# Antibody variants against the splicing helicase BRR2

The target is from pre-mRNA-splicing helicase BRR2 of the Fusarium incarnatum-equiseti species complex: MEDITYRPRTAATRAIFDSIITIVANNLGDVPHEVVCSTADAVLEYLKDDNIKGLDKKREVDDILGVTLRPKQWNGLVALGKKITDYGAQDDDENNSTA

The starting antibody Fv, numbered sequentially along each chain: VH: DVQLKQSGSSLVQPSQSLSVTCTVSGFTSTKYEVHWVRQSPGKGLEWLGVIDFNGNTDYNAAFISRLSITKDNSKSQVFFKMNSLQARDTAIYYCARNYGGPYPIRGMYYWGQGTSVTVSS VL: DIQVTQTPSSLSASLGGKVTITCKTSQDVSKFLAWYQHKPGKGPRLLIHYTSILGPGIPSRFSGSGSGRDYSFSISNLEPEDIATYYCLQDLDAATFGGGTKLEIK

This is the structural model for those sequences.
Amino acid sequence: MEDITYRPRTAATRAIFDSIITIVANNLGDVPHEVVCSTADAVLEYLKDDNIKGLDKKREVDDILGVTLRPKQWNGLVALGKKITDYGAQDDDENNSTA
Amino acid sequence: DVQLKQSGSSLVQPSQSLSVTCTVSGFTSTKYEVHWVRQSPGKGLEWLGVIDFNGNTDYNAAFISRLSITKDNSKSQVFFKMNSLQARDTAIYYCARNYGGPYPIRGMYYWGQGTSVTVSS
Amino acid sequence: DIQVTQTPSSLSASLGGKVTITCKTSQDVSKFLAWYQHKPGKGPRLLIHYTSILGPGIPSRFSGSGSGRDYSFSISNLEPEDIATYYCLQDLDAATFGGGTKLEIK
Repeated sequence: MEDITYRPRTAATRAIFDSIITIVANNLGDVPHEVVCSTADAVLEYLKDDNIKGLDKKREVDDILGVTLRPKQWNGLVALGKKITDYGAQDDDENNSTA
Repeated sequence: DVQLKQSGSSLVQPSQSLSVTCTVSGFTSTKYEVHWVRQSPGKGLEWLGVIDFNGNTDYNAAFISRLSITKDNSKSQVFFKMNSLQARDTAIYYCARNYGGPYPIRGMYYWGQGTSVTVSS
Repeated sequence: DIQVTQTPSSLSASLGGKVTITCKTSQDVSKFLAWYQHKPGKGPRLLIHYTSILGPGIPSRFSGSGSGRDYSFSISNLEPEDIATYYCLQDLDAATFGGGTKLEIK
């Protein structure tokens, strides 16, 4: 099975992704850091998907996290996903990981 | 079915603390959050705070200096403590939980029976 | 915290009629606004969440709309069971109830 793993290429996109990791960590609780990072990758994938909208998108992210995100956290994640898309379009297109 | 049962003090002296325990029972497929709300004759409903499944809290700014919400997931219990009560804090205090089911329902869906709290003047 | 102004504070209406209640928030709440019914001696009841989505088992004569800072709630075909106090709630950031609207039916 092949996964697309986000690898930030700039200080700005790294800081944005670290913010996503922090929100995910706070909602997963006490799990290994590797699980937090892979979960953050999956969350970012849904945040960037323009074909899923509104509460349906939130439900998919809630399912990945295993909790119901409070709306403020959800709006924060949405904003971070938009920021990382705006800053890191080249990072997303330059996938160095083996498929 | 989900049930919330409240226990704790109901008659409080001025300047004392209120402690209420909310015990959540029934079948649930998701992790849930618990809110606290009070109803007073003069102000209607007031939201007091919330604790999520992982222990993260958020509070009404007017109460944050004297309110603490904690929990024990192993017992499915949430603990509400409010300090420095005065006569104006006389109210019915509720715990409430989100739906947490497969449908995308937001809001406080399941409610405890209420704890009537009187602060003598 | 986000301020919520609910109007009117009371209403009187006839059976079979329609009423509308409004809530204005101090900032955009991204449609995270709900409506609750509260009757004496009972806990509150969720009617509408996310601006316009009916709660389970809630009749379609209840409706909600709005966006940004301005939200409305309506009850059509009023029935005697609708005598209650109604509250909006924003839950985008913390949560804030509106001041309530007491509904009487003559």

All structures and binding changes here are computational predictions, not measurements.

## Heavy-chain D58A + light-chain D91G

These substitutions remove carboxylates from CDR-H2 and CDR-L3. The starting design has no reliable placement on the target, so neither aspartate has known partners.

The variant is predicted to bind worse. Its placement is also uncertain, leaving no contacts to explain the loss. The starting design remains the baseline.

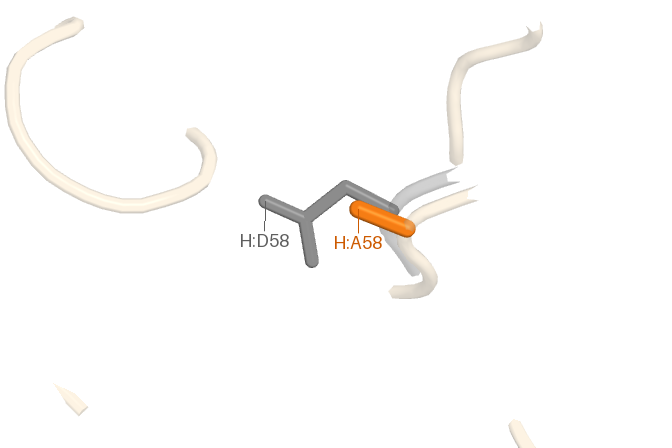
Heavy-chain D58A, with the old binder laid onto the new pose and no target residue near enough to draw; close-ups show old side chains in gray, new ones in orange and target residues in blue. Each close-up shows one of several predicted models, with close polar atoms joined by dashes; the text follows the consensus of the predictions, so the two can differ.

## Heavy-chain K31R + light-chain F32W

Lysine in CDR-H1 becomes arginine, and phenylalanine in CDR-L1 becomes tryptophan. Neither original residue has contacts that can be trusted.

Predicted binding improves, and this variant becomes the baseline. Heavy-chain R31 hydrogen-bonds to the backbone of target L28, forms a main-chain bond with G66 and rests against V67. Light-chain W32 lies against target L55, K58 and P71 and hydrogen-bonds to N75. Both new side chains combine broad flat surfaces with hydrogen-bond donors, so either or both may help settle the pose.

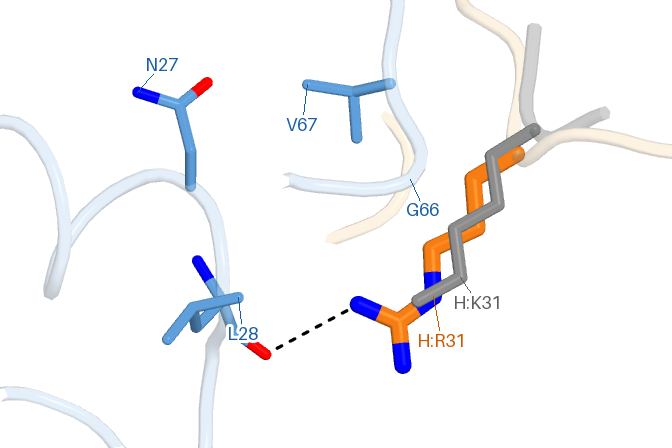
Heavy-chain K31R with target N27, L28, G66 and V67.

## Heavy-chain E33D + light-chain L92D

Heavy-chain E33, in CDR-H1, grazes target T68 and R70. Light-chain L92, in CDR-L3, sits against target P71 and shares a main-chain hydrogen bond with K72.

This variant is predicted to bind far worse and is dropped. Its pose is no longer dependable. The shorter acid at 33 may fall short of target R70, or a charge at 92 may suit the nonpolar proline ring poorly.

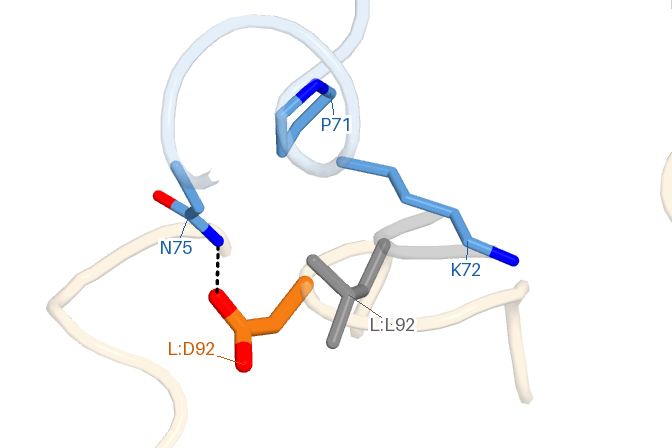
Light-chain L92D with target P71, K72 and N75.

## Heavy-chain N54H + light-chain W32M

In CDR-H2, heavy-chain N54 hydrogen-bonds to the backbone of target N26 and N27 and contacts G29. Light-chain W32 covers target L55, K58 and P71 and bonds to N75.

Predicted binding falls sharply, so the baseline stands. The variant cannot be placed reliably. Methionine lacks tryptophan's flat ring and NH donor, a plausible cause, though histidine may also fit poorly against the target backbone.

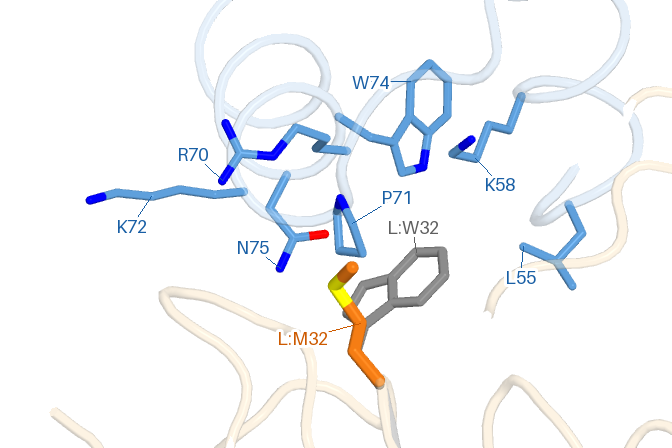
Light-chain W32M laid onto the earlier pose, with target L55, K58, R70, P71, K72, W74 and N75.

## Heavy-chain P104G + light-chain W32F

Heavy-chain P104, in CDR-H3, only brushes target L55 and R59. Light-chain W32, which spans target L55, K58, P71 and N75, reverts to its starting identity.

The pair is predicted to bind worse and is not kept. The pose becomes uncertain even with heavy-chain R31 present. Phenylalanine is smaller and cannot hydrogen-bond to target N75, which may account for this, although glycine also loosens CDR-H3.

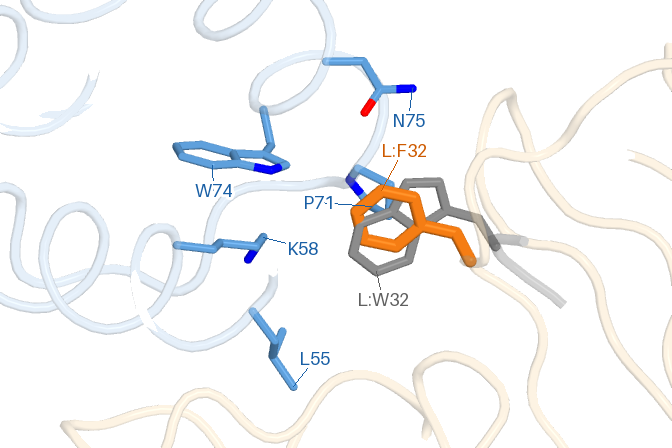
Light-chain W32F with target L55, K58, P71, W74 and N75.

## Heavy-chain E33K + V50W

Heavy-chain E33 and the CDR-H2 residue V50 both lie at the edge of target R70, with E33 also skimming T68.

A much worse predicted binder results, and the baseline is unchanged. No trustworthy pose emerges. Lysine would bring a positive charge toward the target's arginine, and tryptophan could crowd the same space.

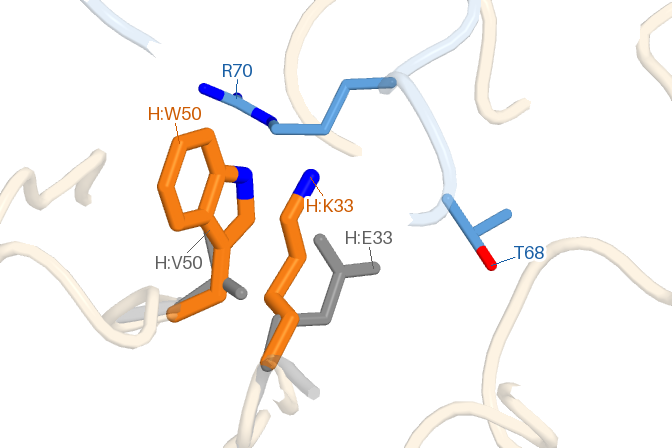
Heavy-chain E33K and V50W laid onto the earlier pose, with target T68 and R70.

## Heavy-chain P102Q + light-chain W32Y

The backbone of heavy-chain P102, in CDR-H3, hydrogen-bonds to target R59. Light-chain W32 again starts from its patch of target L55, K58, P71 and N75.

The variant is predicted to bind far worse and is discarded. Its placement is unresolved. Tyrosine has a smaller ring and puts its donor in a different spot, while losing proline may alter the loop shape presented to target R59.

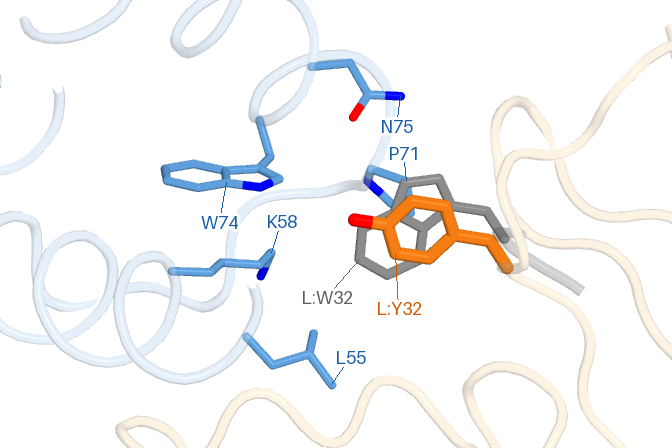
Light-chain W32Y with target L55, K58, P71, W74 and N75.

## Heavy-chain P104L + light-chain W32L

Leucine replaces both heavy-chain P104, marginally in contact with target L55 and R59, and light-chain W32, seated on target L55, K58 and P71.

The predicted loss in binding is large, and neither substitution is kept. There is no dependable pose to inspect. Hydrophobicity alone seems insufficient at light-chain 32, though added bulk in CDR-H3 could also contribute.

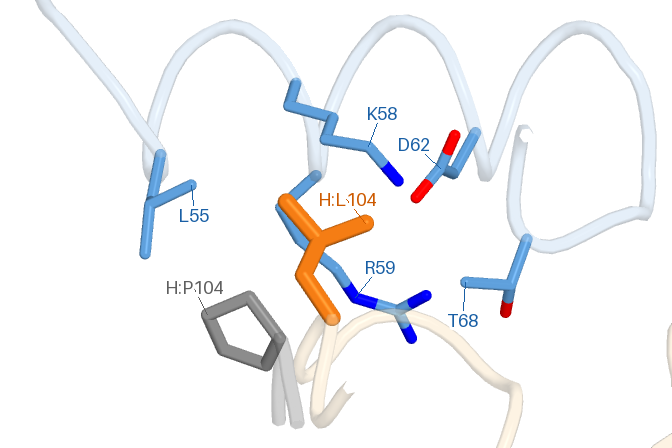
Heavy-chain P104L laid onto the earlier pose, with target L55, K58, R59, D62 and T68.

## Heavy-chain N54S + light-chain S30G

Heavy-chain N54 bonds to the backbone of target N26 and N27 and touches G29. Light-chain S30, in CDR-L1, just reaches target N75.

Predicted binding is about the same, so the baseline stays. Heavy-chain S54 keeps the bond to target N27, and light-chain G30 has no steady contact. Heavy-chain R31 trades its main-chain bond with target G66 for packing, while light-chain W32 adds contact with W74. These small losses and gains may cancel.

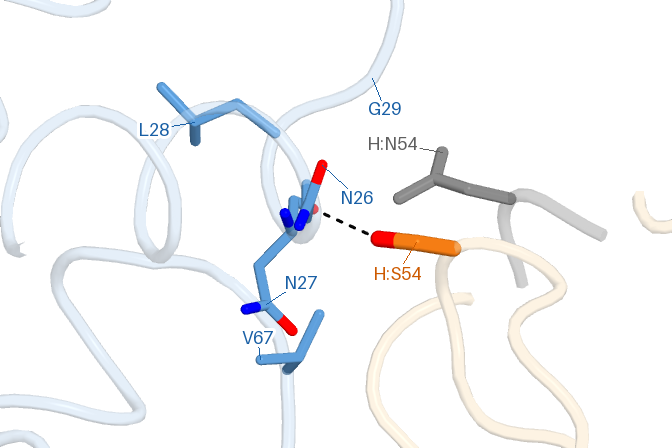
Heavy-chain N54S with target N26, N27, L28, G29 and V67.

## Heavy-chain N98I + light-chain L92A

Heavy-chain N98, at the base of CDR-H3, makes slight contact with target T68. Light-chain L92 leans on target P71 and bonds through its backbone to K72.

This pair is predicted to bind better and becomes the baseline. Heavy-chain I98 fits against target T68, whose methyl group suits a nonpolar neighbor. Light-chain A92 only skims target P71, K72 and N75. Elsewhere, heavy-chain E33 and V50 close onto target R70, and heavy-chain D58 forms a salt bridge with K72. The pair may allow closer seating on this target segment.

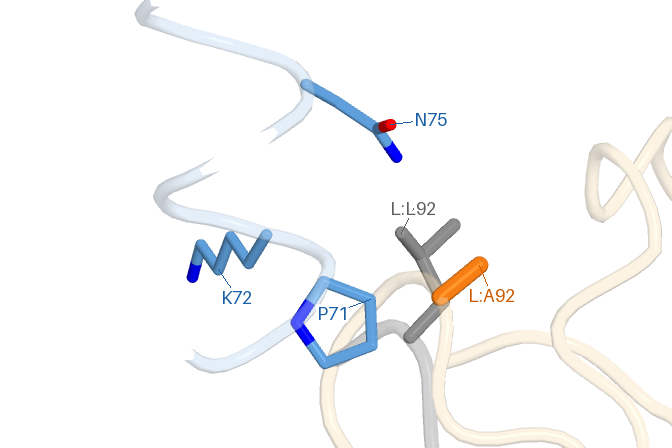
Light-chain L92A with target P71, K72 and N75.

## Heavy-chain G100K + light-chain W32H

Heavy-chain G100, in CDR-H3, grazes target T68. Light-chain W32 still contacts target L55, K58, P71 and N75.

Binding is predicted to be far worse, and the variant is set aside. The pose is again unreliable. Histidine can donate a hydrogen bond but covers much less surface than tryptophan, and lysine adds positive charge facing an already basic site. Either could be responsible.

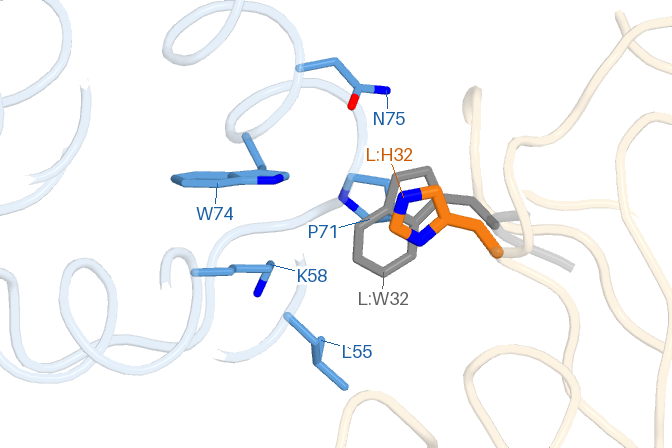
Light-chain W32H with target L55, K58, P71, W74 and N75.

## Heavy-chain P104G + R106V

In the current baseline, heavy-chain P104 rests against target L55 and R59. Heavy-chain R106, also in CDR-H3, contacts target T68, R70 and P71 and bonds to the L69 backbone, but sits near the like charge of K58.

The variant is predicted to bind better, and both substitutions carry forward. Heavy-chain V106 retains the contact with target P71, and G104 brushes T68. Heavy-chain N56 loses a bond to the target N26 backbone, and light-chain D91 loses its packing with P71. Relief of charge repulsion may outweigh the lost contacts. P104G appearing in this gain also points toward W32F as the problem in their earlier pairing.

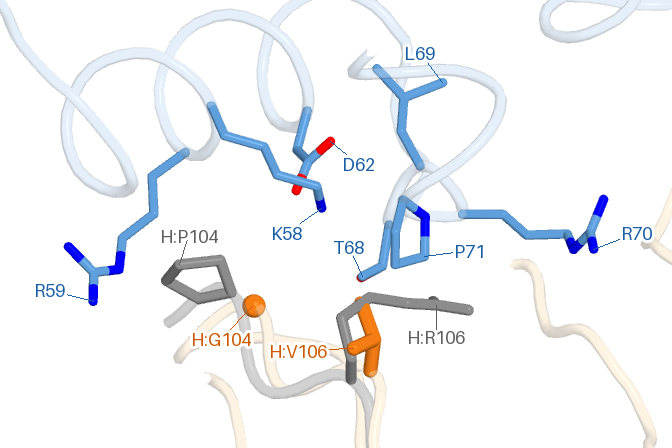
Heavy-chain R106V and P104G with target K58, R59, D62, T68, L69, R70 and P71.

## Heavy-chain G100Q + light-chain A92Y

Both original residues make only light contact: heavy-chain G100 with target T68, and light-chain A92 with target P71, K72 and N75.

Predicted binding is essentially unchanged, and the baseline holds. The pose shifts. Light-chain Y92 lies against those same target residues and bonds through its backbone to K72, while heavy-chain Q100 finds no steady partner. Heavy-chain E33 exchanges packing for a salt bridge with target R70, and light-chain S30 and A94 bond to N75 and R70, respectively. Bonds from heavy-chain R31 to target N27 and heavy-chain N54 to target N26 disappear, perhaps offsetting the gains.

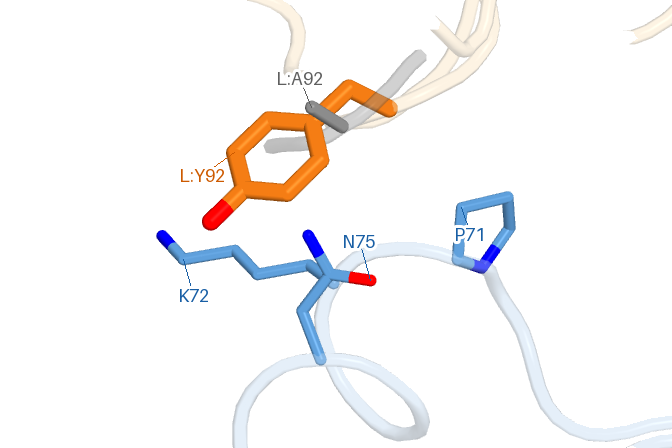
Light-chain A92Y with target P71, K72 and N75.

## Heavy-chain D52E + light-chain I53E

Heavy-chain D52, in CDR-H2, just reaches target Q73. Light-chain I53, in CDR-L2, grazes target L55.

Better binding is predicted, making this the new baseline. Heavy-chain E52 lies along target R70 and forms a salt bridge with it, probably helped by glutamate's extra reach. Light-chain E53 rests against target L55, and heavy-chain F53 gains contact with N27 and V67. The salt bridge is an appealing explanation, but neither substitution is tested alone.

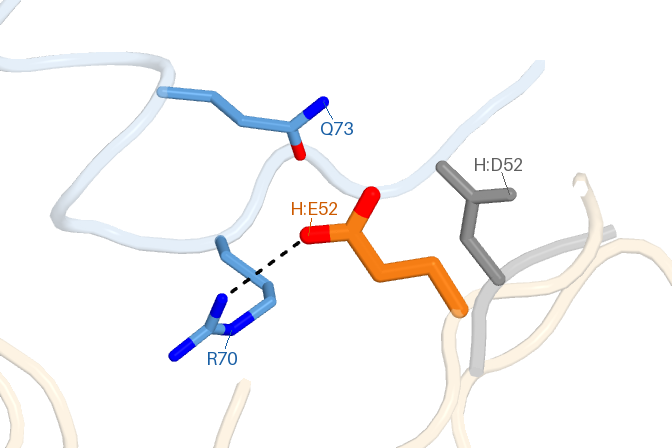
Heavy-chain D52E with target R70 and Q73.

## Heavy-chain N54D + light-chain D91V

Heavy-chain N54 now only brushes target N26, and light-chain D91 only brushes target P71.

The variant is predicted to bind worse and is dropped. Heavy-chain D54 remains marginal, while light-chain V91 packs against target P71, so the contacts do not explain the loss. Both variants that remove light-chain D91 fare worse, hinting at a useful charge or structural role, but each carries another substitution.

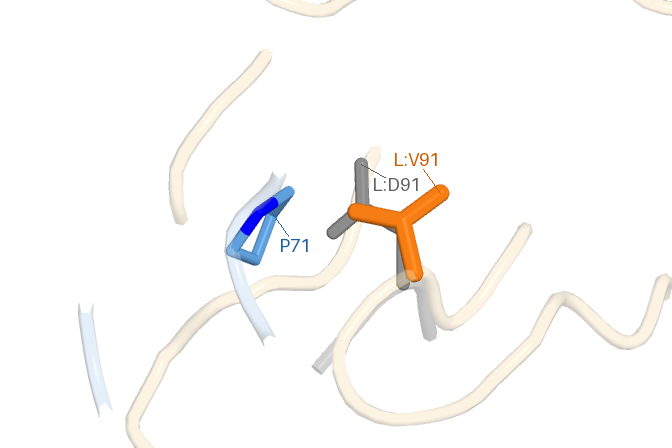
Light-chain D91V with target P71.

## Heavy-chain I105S + light-chain A94T

Heavy-chain I105, in CDR-H3, skims target T68. Light-chain A94, in CDR-L3, skims target R70.

Predicted binding hardly moves, and neither substitution is retained. Both new residues remain peripheral, which may explain the tolerance. Other contacts appear without evident benefit: heavy-chain D58 with target R70, a salt bridge from light-chain E53 to target R59, and a main-chain bond from light-chain A92 to target K72.

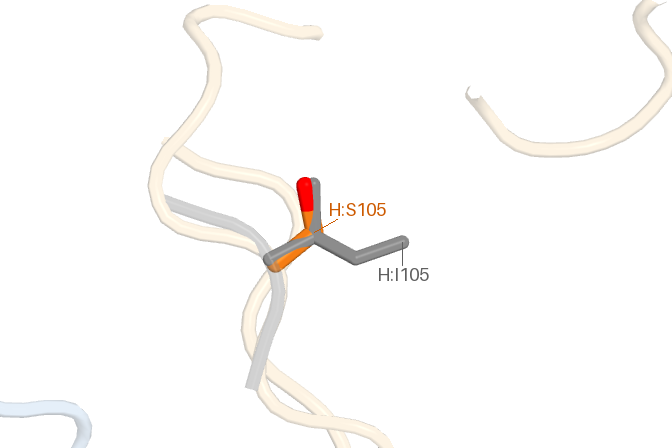
Heavy-chain I105S, with no target residue near enough to draw.

## Heavy-chain G101P + light-chain A92N

Heavy-chain G101, in CDR-H3, lightly touches target T68. Light-chain A92 sits at the fringe of target P71, K72 and N75.

The variant is predicted to bind about as well as the baseline, which stays. Light-chain N92 hydrogen-bonds to target N75, while heavy-chain P101 has no steady contact. Heavy-chain R31 gains a bond to the target L28 backbone, and heavy-chain Y103 trades its bond to R59 for contacts with D62 and G66. The new polar bonds may do little more than replace bonds to water.

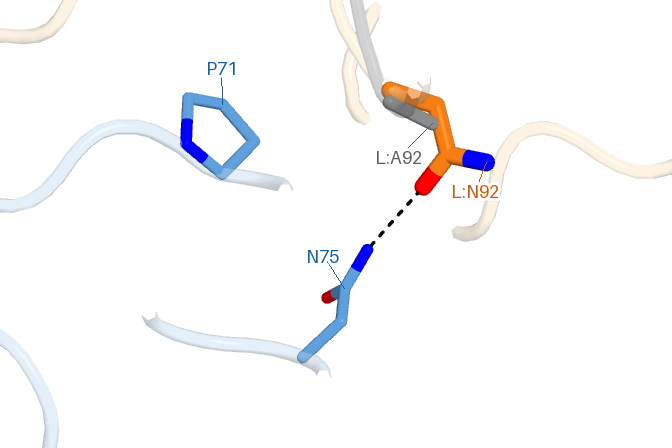
Light-chain A92N with target P71 and N75.

## Heavy-chain G101P + Y103E

Heavy-chain G101 grazes target T68, and the backbone of heavy-chain Y103, also in CDR-H3, hydrogen-bonds to target R59.

There is no clear change in predicted binding, so the baseline remains. Heavy-chain P101 brushes target T68, and E103 makes only slight contact with R59, forming no salt bridge. This part of the loop appears tolerant, and a nearby opposite charge brings no evident gain.

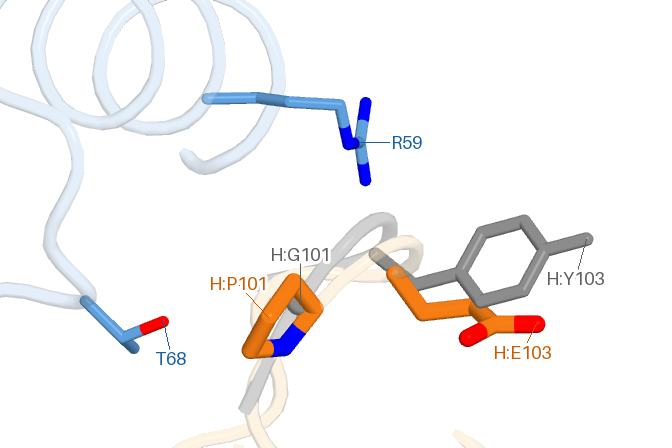
Heavy-chain Y103E and G101P with target R59 and T68.

## The final design and what the target favors

The best design carries heavy-chain K31R + D52E + N98I + P104G + R106V and light-chain F32W + I53E + L92A. It is predicted to bind far better than the start, with a confidently modelled interface.

Final sequence: VH: DVQLKQSGSSLVQPSQSLSVTCTVSGFTSTRYEVHWVRQSPGKGLEWLGVIEFNGNTDYNAAFISRLSITKDNSKSQVFFKMNSLQARDTAIYYCARIYGGPYGIVGMYYWGQGTSVTVSS VL: DIQVTQTPSSLSASLGGKVTITCKTSQDVSKWLAWYQHKPGKGPRLLIHYTSELGPGIPSRFSGSGSGRDYSFSISNLEPEDIATYYCLQDADAATFGGGTKLEIK

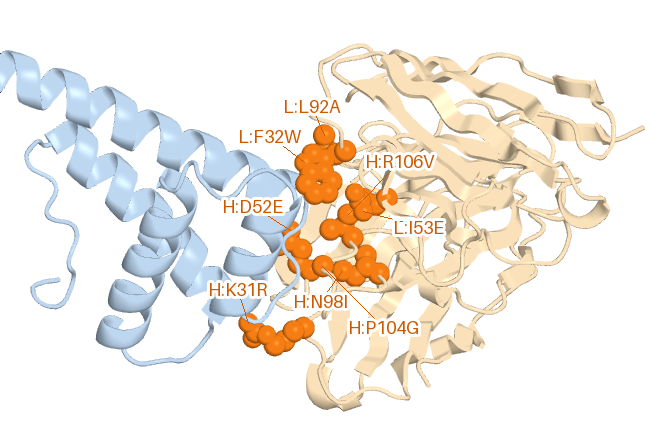
The whole final complex, with the target pale blue, the binder pale orange and side chains that differ from the start as orange spheres.

The predictions favor tryptophan at light-chain 32, covering target L55, K58, P71 and W74 while hydrogen-bonding to N75. Every variant replacing it fares worse, although each includes a second substitution. Light-chain Y50 and E53 add contact with target L55. Across the interface, heavy-chain R31 bonds to the backbone of target N27, L65 and G66, and both it and the aromatic heavy-chain F53 rest against V67.

Target R70 and K72 favor acidic partners. Heavy-chain E33 lies against R70, heavy-chain E52 and D58 form salt bridges with it, and heavy-chain D58 and light-chain D93 pair with K72. Target T68 and P71 suit branched nonpolar side chains, supplied by heavy-chain I98 and V106. Target R59 meets the backbone of heavy-chain Y103, whose side chain appears replaceable, and light-chain 92 accepts alanine, tyrosine or asparagine.

With the caveat that all substitutions come in pairs, the predictions argue against shrinking light-chain W32, removing light-chain D91, shortening or reversing the acid at heavy-chain 33, and placing positive charge near target K58 or R70.